# A minibinder against an HxlR-type helix-turn-helix protein

The starting design is a helical minibinder of 90 residues, which sits mainly with its second and fifth helices against an HTH hxlR-type domain-containing protein from Actinomycetes. All structures and effects on binding here are computed guesses, presumably reasonable, but never measured.

Target sequence: MLRQDWSDHPCPIARSLDVVGDPWVLLVLREALLGTTRFEKFRVILEVADNVLSRRLAKMVDAGLLRRSQYRGRQRTHDEYVITDAGADLLPVLDALAQWGERYTQAPVRHMEMSIAHRDRDHTSTSATVCSACGEPLTATDRIYQRQWAGSGS

Starting binder sequence: SSEVLRELGRVFANAPESEELEDILDDVVAAVRDGEADEAIQTLRDQGEVLKEIGFDQNAPALVERAIREASLAEVAEAIARGIYLADLQ

On the binder's second helix, Glu22, Asp23 and Asp26 form salt bridges with target Arg38, while Asp27 meets the target loop running from Gly73 to Arg76. Binder Asp34 and Glu39 pair with that loop's Arg76. From the fifth helix, Tyr85 lies against Glu40, Lys41 and Val44 of a target helix, and the binder's tail reaches target Arg110 and Trp149.

Every edit is to the binder. Each mutant is made from, and compared with, the best design so far, called the parent sequence.

## The second and fifth helices

Would the Ala30→Ser mutant bind more weakly than the parent sequence, or more strongly? Probably neither: the predictions are roughly equal. Ala30, on the second helix, rests against target Arg76. Serine keeps that contact and adds a hydrogen bond, while binder Glu22 loses a backbone hydrogen bond to target Arg38. An exposed hydrogen bond may gain little over bonding to water. The edit is set aside.

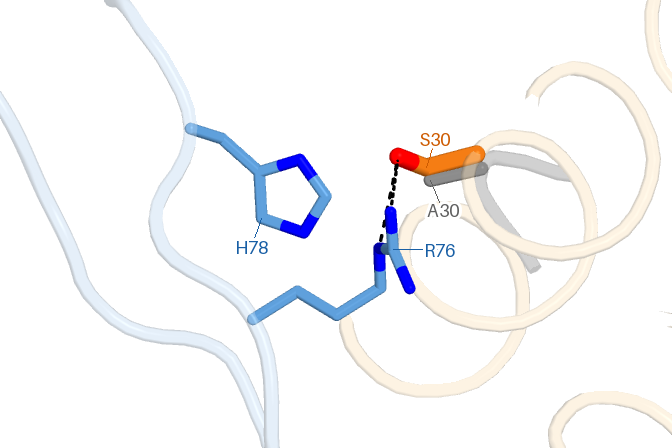
Ala30→Ser beside target Arg76 and His78, with the old side chain gray, the new one orange and target residues blue. Throughout, dashed lines are the polar contacts of just the one model drawn; the text follows the consensus of the predictions, so the two can differ.

Does Tyr85→Glu + Gln90→Asp, in your view, make the binder stick better? No, predicted binding is far worse. Tyr85 covers target Glu40, Lys41 and Val44, whereas Gln90, at the tail's tip, only grazes target Arg110. The mutant cannot be placed reliably on the target. Trading an aromatic ring for a negative charge near target Glu40 is a plausible cause, but this pair does not separate the edits. Both are dropped.

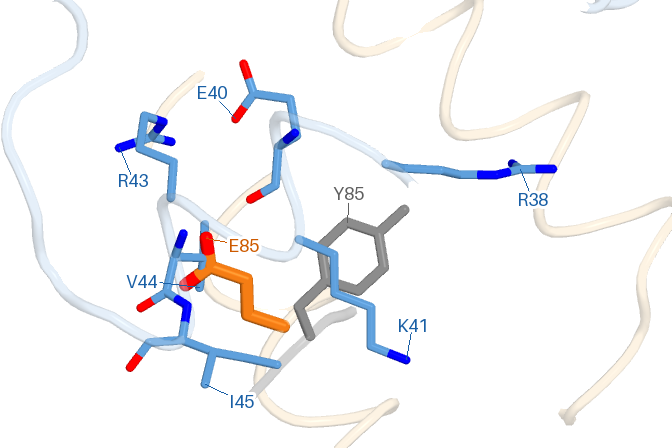
Tyr85→Glu laid onto the earlier design's pose, near target Glu40, Lys41 and Val44.

With Ala31→Ile, would the binder hold on more firmly? No, it is predicted to hold about as firmly as before. Alanine at this second-helix position scarcely reaches target Arg76, and the larger isoleucine does lean on it. However, binder Ala30 loses its own contact with that arginine, and binder Asp26 loses contact with target His78, so the packing seems merely redistributed. The parent sequence stays.

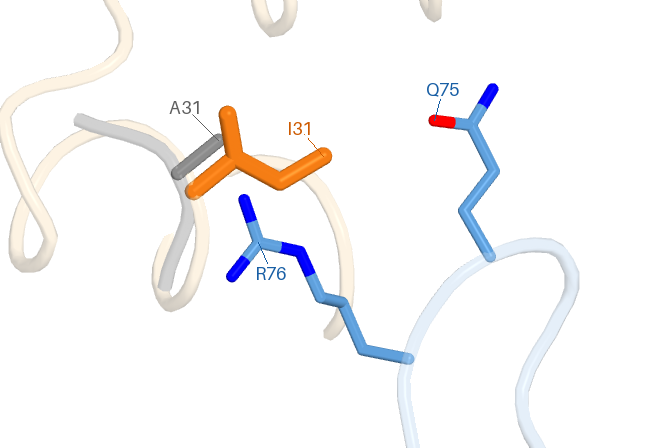
Ala31→Ile beside target Gln75 and Arg76.

## Along the second helix

What does Glu22→Gln do to the strength of the complex? It strengthens it, by prediction. The glutamate makes a salt bridge and a backbone hydrogen bond with target Arg38; glutamine, similar in size but neutral, simply lies against it. Less crowding of negative charges on the binder might help in this sequence, though the contacts do not explain the gain. This mutant becomes the parent sequence.

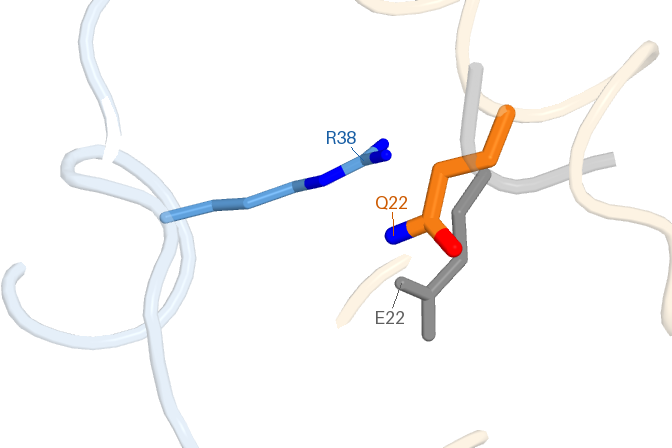
Glu22→Gln beside target Arg38.

Briefly, what of Asp27→Glu and binding? The edit is predicted to impair it severely. Asp27 nestles against target Gly73 and Arg76, hydrogen bonding to the backbone of target Arg74 and Gln75 and also to target His78. With glutamate, no dependable bound arrangement emerges. The charge is unchanged, so the likely problem is reach: backbone groups have little freedom to follow a carboxylate that extends one carbon farther. Asp27 stays.

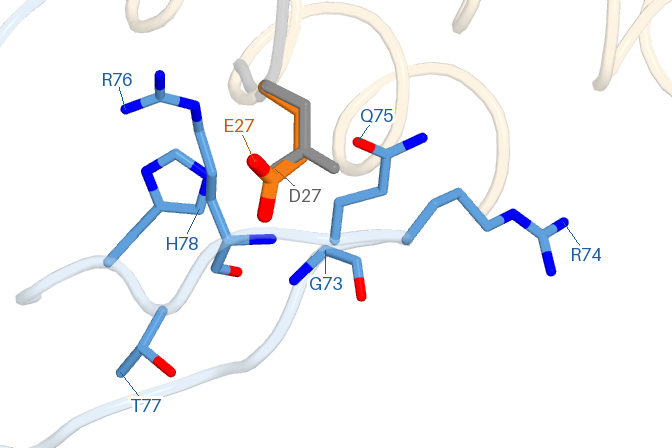
Asp27→Glu laid onto the earlier design's pose, with target Gly73 through His78.

Will the target be bound less tightly after Val29→Ile? No, more tightly, according to the prediction. Both side chains rest against target Glu40, and isoleucine's extra carbon may fit better along the glutamate's nonpolar stem. Elsewhere, target Arg38 gains a backbone hydrogen bond with binder Gln22 and contact with binder Tyr85, suggesting a small shift in seating. Ile29 joins the parent sequence.

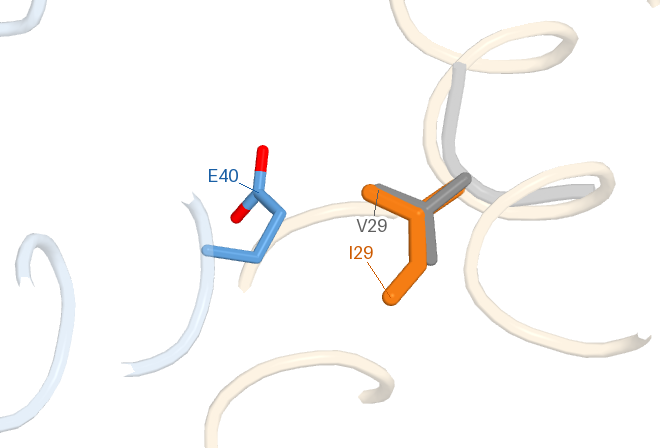
Val29→Ile beside target Glu40.

## Around target Arg38 and the adjoining helix

Would the Ala81→Tyr mutant bind more weakly or more strongly? Much more weakly, the prediction says. Ala81, on the fifth helix, only brushes target Glu40, Arg43 and Val44. Tyrosine presses against Glu40, and the second helix gains some contacts, but target Arg38 loses its bonds to binder Gln22 and Asp23, and target Arg74 loses its hydrogen bond to binder Gln47. The ring may be shifting this binder at the expense of its polar contacts. The parent sequence is unchanged.

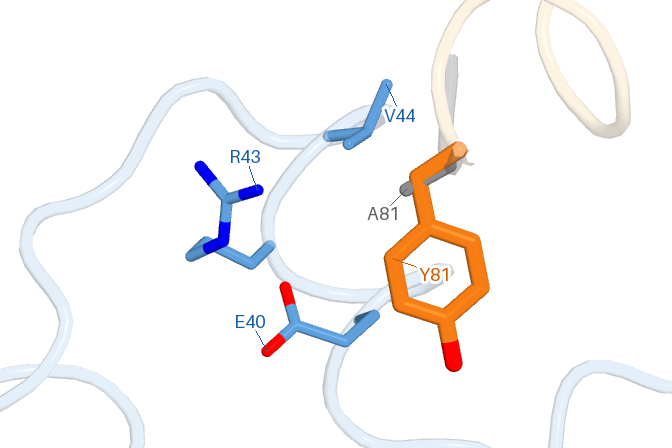
Ala81→Tyr facing target Glu40, Arg43 and Val44.

What do you think: does Gln22→Glu + Ala81→Tyr make the binder stick better? Yes, it improves predicted binding. Tyr81 now lies on target Val44 as well as Glu40. The restored Glu22 rests against target Arg38 in place of glutamine's backbone hydrogen bond, and binder Asp23 keeps its salt bridge, although some other contacts go, including that of binder Ile29 with target Glu40.

Only position 22 distinguishes this mutant from the previous one. Glutamine is favored in the starting design, yet glutamate is favored alongside Ile29 and Tyr81, perhaps because both helices must settle onto the target together. Both edits are carried forward.

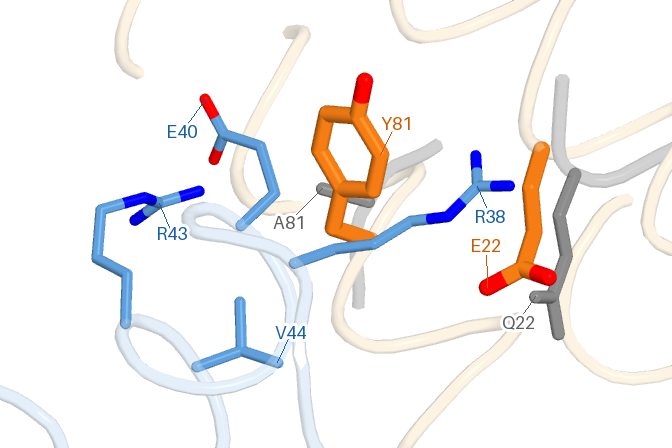
Gln22→Glu + Ala81→Tyr with target Arg38, Glu40, Arg43 and Val44.

## Around target Arg76 and Val44

Had the binder carried Glu39→Met + Arg82→Glu, would it hold on more firmly? No, it is expected to hold far less firmly. In the parent sequence, Glu39 on the third helix pairs with target Arg76, and Arg82 on the fifth lies against target Val44. The mutant has no trustworthy modelled position. Methionine cannot form a salt bridge, and glutamate offers valine a shorter nonpolar stem while reversing the charge, so either edit could be responsible. Neither is kept.

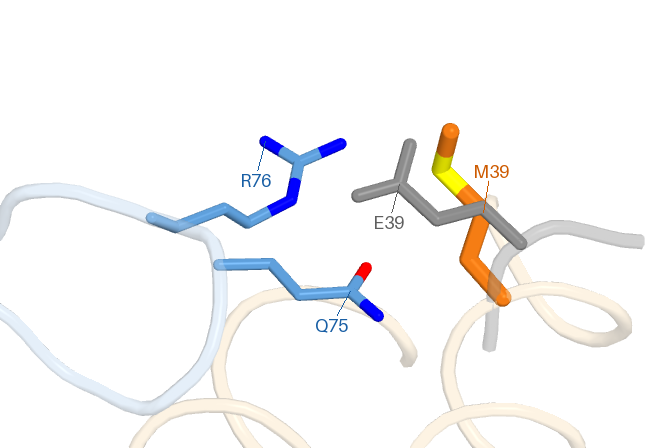
Glu39→Met laid onto the earlier design's pose, near target Gln75 and Arg76.

What does Ala30→Ser + Asp57→Asn do to the strength of the complex? It strengthens the modelled complex. Ala30 by now makes only glancing contact with target Arg76 and His78, and serine's hydroxyl supplies a hydrogen bond to that arginine. Salt bridges also appear from binder Glu22 to target Arg38 and from binder Arg33 to target Asp50, although Arg33 also nears the like charge of target Arg43.

Binder position 57, in a loop, has no lasting target contact with either side chain. Serine alone made little difference in the starting design, and asparagine is untested alone, so the credit belongs to the pair. Both enter the parent sequence.

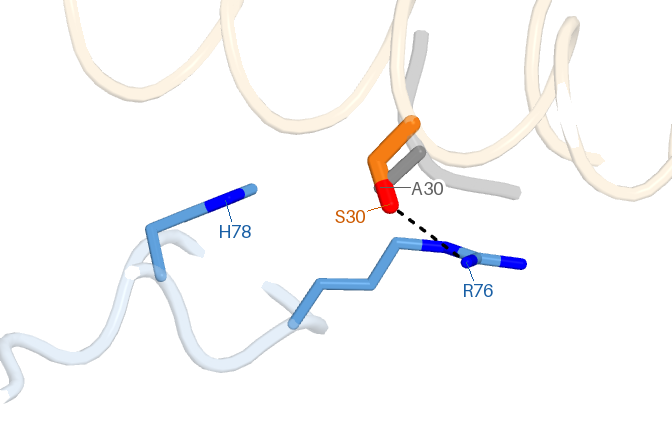
Ala30→Ser next to target Arg76 and His78.

How does Tyr81→Leu bear on binding? Badly: the predicted loss is large. Leucine keeps contact with target Glu40 but no longer covers Val44. The second helix's contacts change too, with binder Glu22 exchanging its salt bridge to target Arg38 for a backbone hydrogen bond, and binder Ile24 leaving target Arg74. Being hydrophobic is apparently not enough here, and leucine may lack the ring's span. Tyr81 remains.

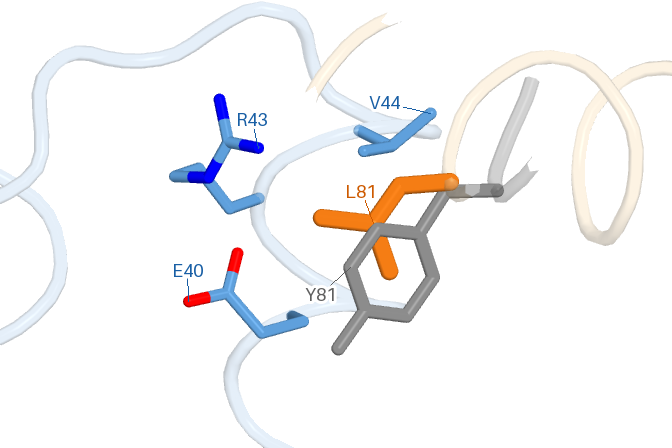
Tyr81→Leu facing target Glu40, Arg43 and Val44.

## The target's arginine-bearing loops

Will the target be bound less tightly after Glu19→Val + Ala31→Gly? Yes, less tightly, as computed. Before and after, binder position 19 hardly meets target Arg38, and position 31 only skims target Arg76. The changes lie elsewhere: binder Arg33 loses its salt bridge to target Asp50, and target Arg76 switches from binder Glu39 to Glu36. Valine and especially glycine favor helices less than the residues they replace, so a less stable second helix is one possible reason. The pair is discarded.

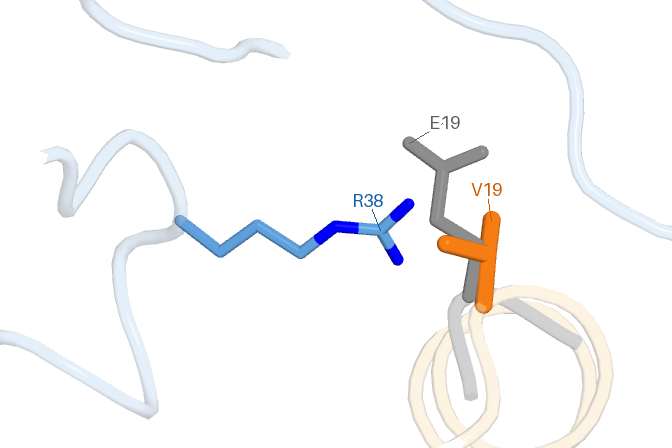
Glu19→Val near target Arg38.

Would the Asp27→Ser mutant be a weaker binder than the parent sequence, or a stronger one? Far weaker, by prediction. Aspartate bonds to the backbone of target Arg74 and Gln75 and to target His78, whereas the serine mutant finds no convincing placement. A short, neutral hydroxyl probably cannot replace that network. Taken with the glutamate result, this suggests that the site needs both a carboxylate and aspartate's particular length. Asp27 is retained.

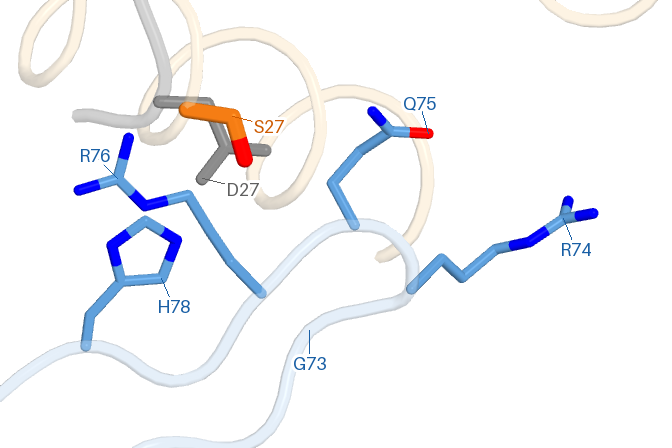
Asp27→Ser laid onto the earlier design's pose, with target Gly73 through Arg76 and His78.

Would you say that Asp23→Trp + Asp88→Glu makes the binder stick better? No, it makes predicted binding much worse. Asp23 pairs with target Arg38 and lies against Gly73, while the bulky, uncharged tryptophan only brushes target Gly73 and Arg74. In the tail, Asp88 has a backbone hydrogen bond with target Arg110 and rests on Trp149; glutamate gives these up for faint contact with target Lys41 and Ile45. Binder Tyr85 also slips off target Val44. With contacts lost at both sites, neither edit can be singled out, and neither is kept.

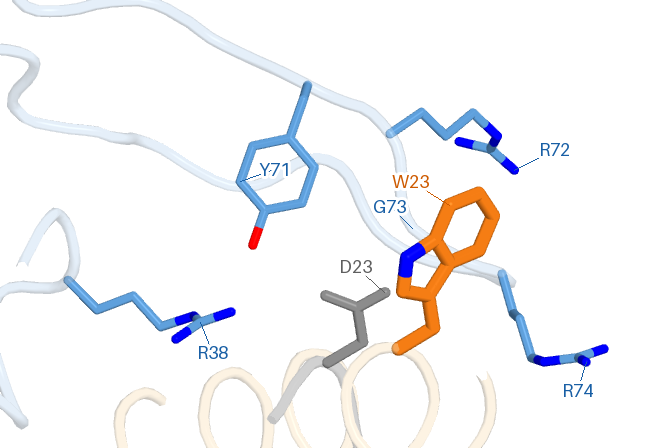
Asp23→Trp with target Arg38 and Tyr71 through Arg74.

## The fifth helix beside the tail

Given Tyr85→Glu alone, would the binder hold the target more firmly? No, far less firmly, the prediction indicates. Tyr85 lies across target Lys41 and Val44, and with glutamate there the complex cannot be modelled with confidence. A carboxylate might seem a good partner for the lysine, but it probably cannot replace a ring covering valine and the lysine's carbon chain, and nearby target Glu40 may repel it. Here this edit is enough by itself to cause a large predicted loss. The parent sequence keeps Tyr85.

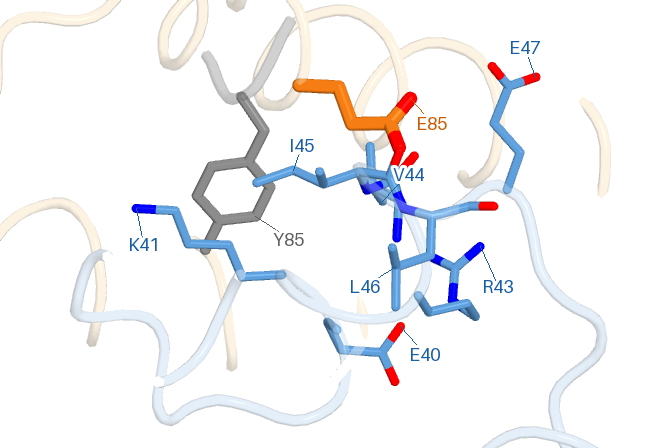
Tyr85→Glu laid onto the earlier design's pose, facing target Glu40, Lys41, Arg43, Val44 and Ile45.

## The whole interface

The best design overall is the one produced by Ala30→Ser + Asp57→Asn. It differs from the start by Val29→Ile + Ala30→Ser + Asp57→Asn + Ala81→Tyr, with position 22 back at glutamate. It is predicted to bind far better than the starting design, and its interface is modelled with confidence.

Final binder sequence: SSEVLRELGRVFANAPESEELEDILDDVISAVRDGEADEAIQTLRDQGEVLKEIGFNQNAPALVERAIREASLAEVAEAIYRGIYLADLQ

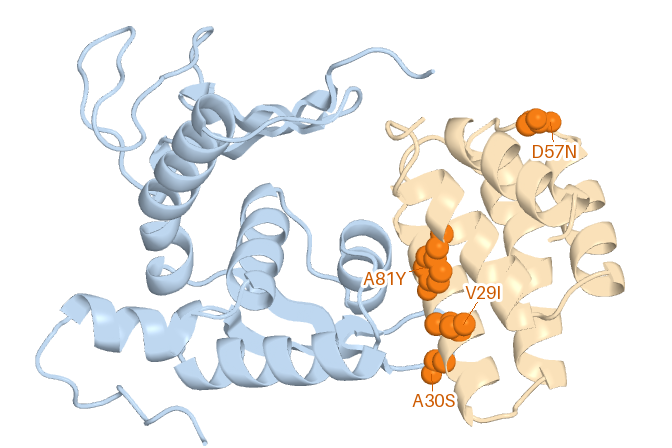
The whole final complex, with the target pale blue, the binder pale orange and the side chains that differ from the start as orange spheres.

What, then, does this target want from a binder? The predictions favor an acidic face toward its arginines: binder Glu22, Asp23 and Asp26 at target Arg38, binder Asp34 and Glu39 at target Arg76, and binder Asp46 at target Arg74. The clearest preference on this face is for aspartate at binder position 27, against the target loop's backbone. Nearby on the binder, they favor isoleucine at 29 and a small hydrogen-bonding serine at 30, the latter in company with Asn57.

Around target Val44, the predictions favor broad aromatic side chains: binder Tyr85, and also Tyr81 when Glu22 accompanies it. Binder Leu86 extends that nonpolar patch, and the tail's Asp88 and Leu89 rest on target Trp149.

On the binder, they disfavor lengthening Asp27 or reducing it to serine, putting glutamate at 85, and replacing Tyr81 with leucine. Paired edits suggest, less certainly, preserving the salt bridges of Asp23 and Glu39, leaving Arg82 and Asp88 alone, and avoiding new helix-weakening residues in the second helix. Positions 22 and 81 are best judged together, since the same tyrosine can lower or raise predicted binding depending on its company.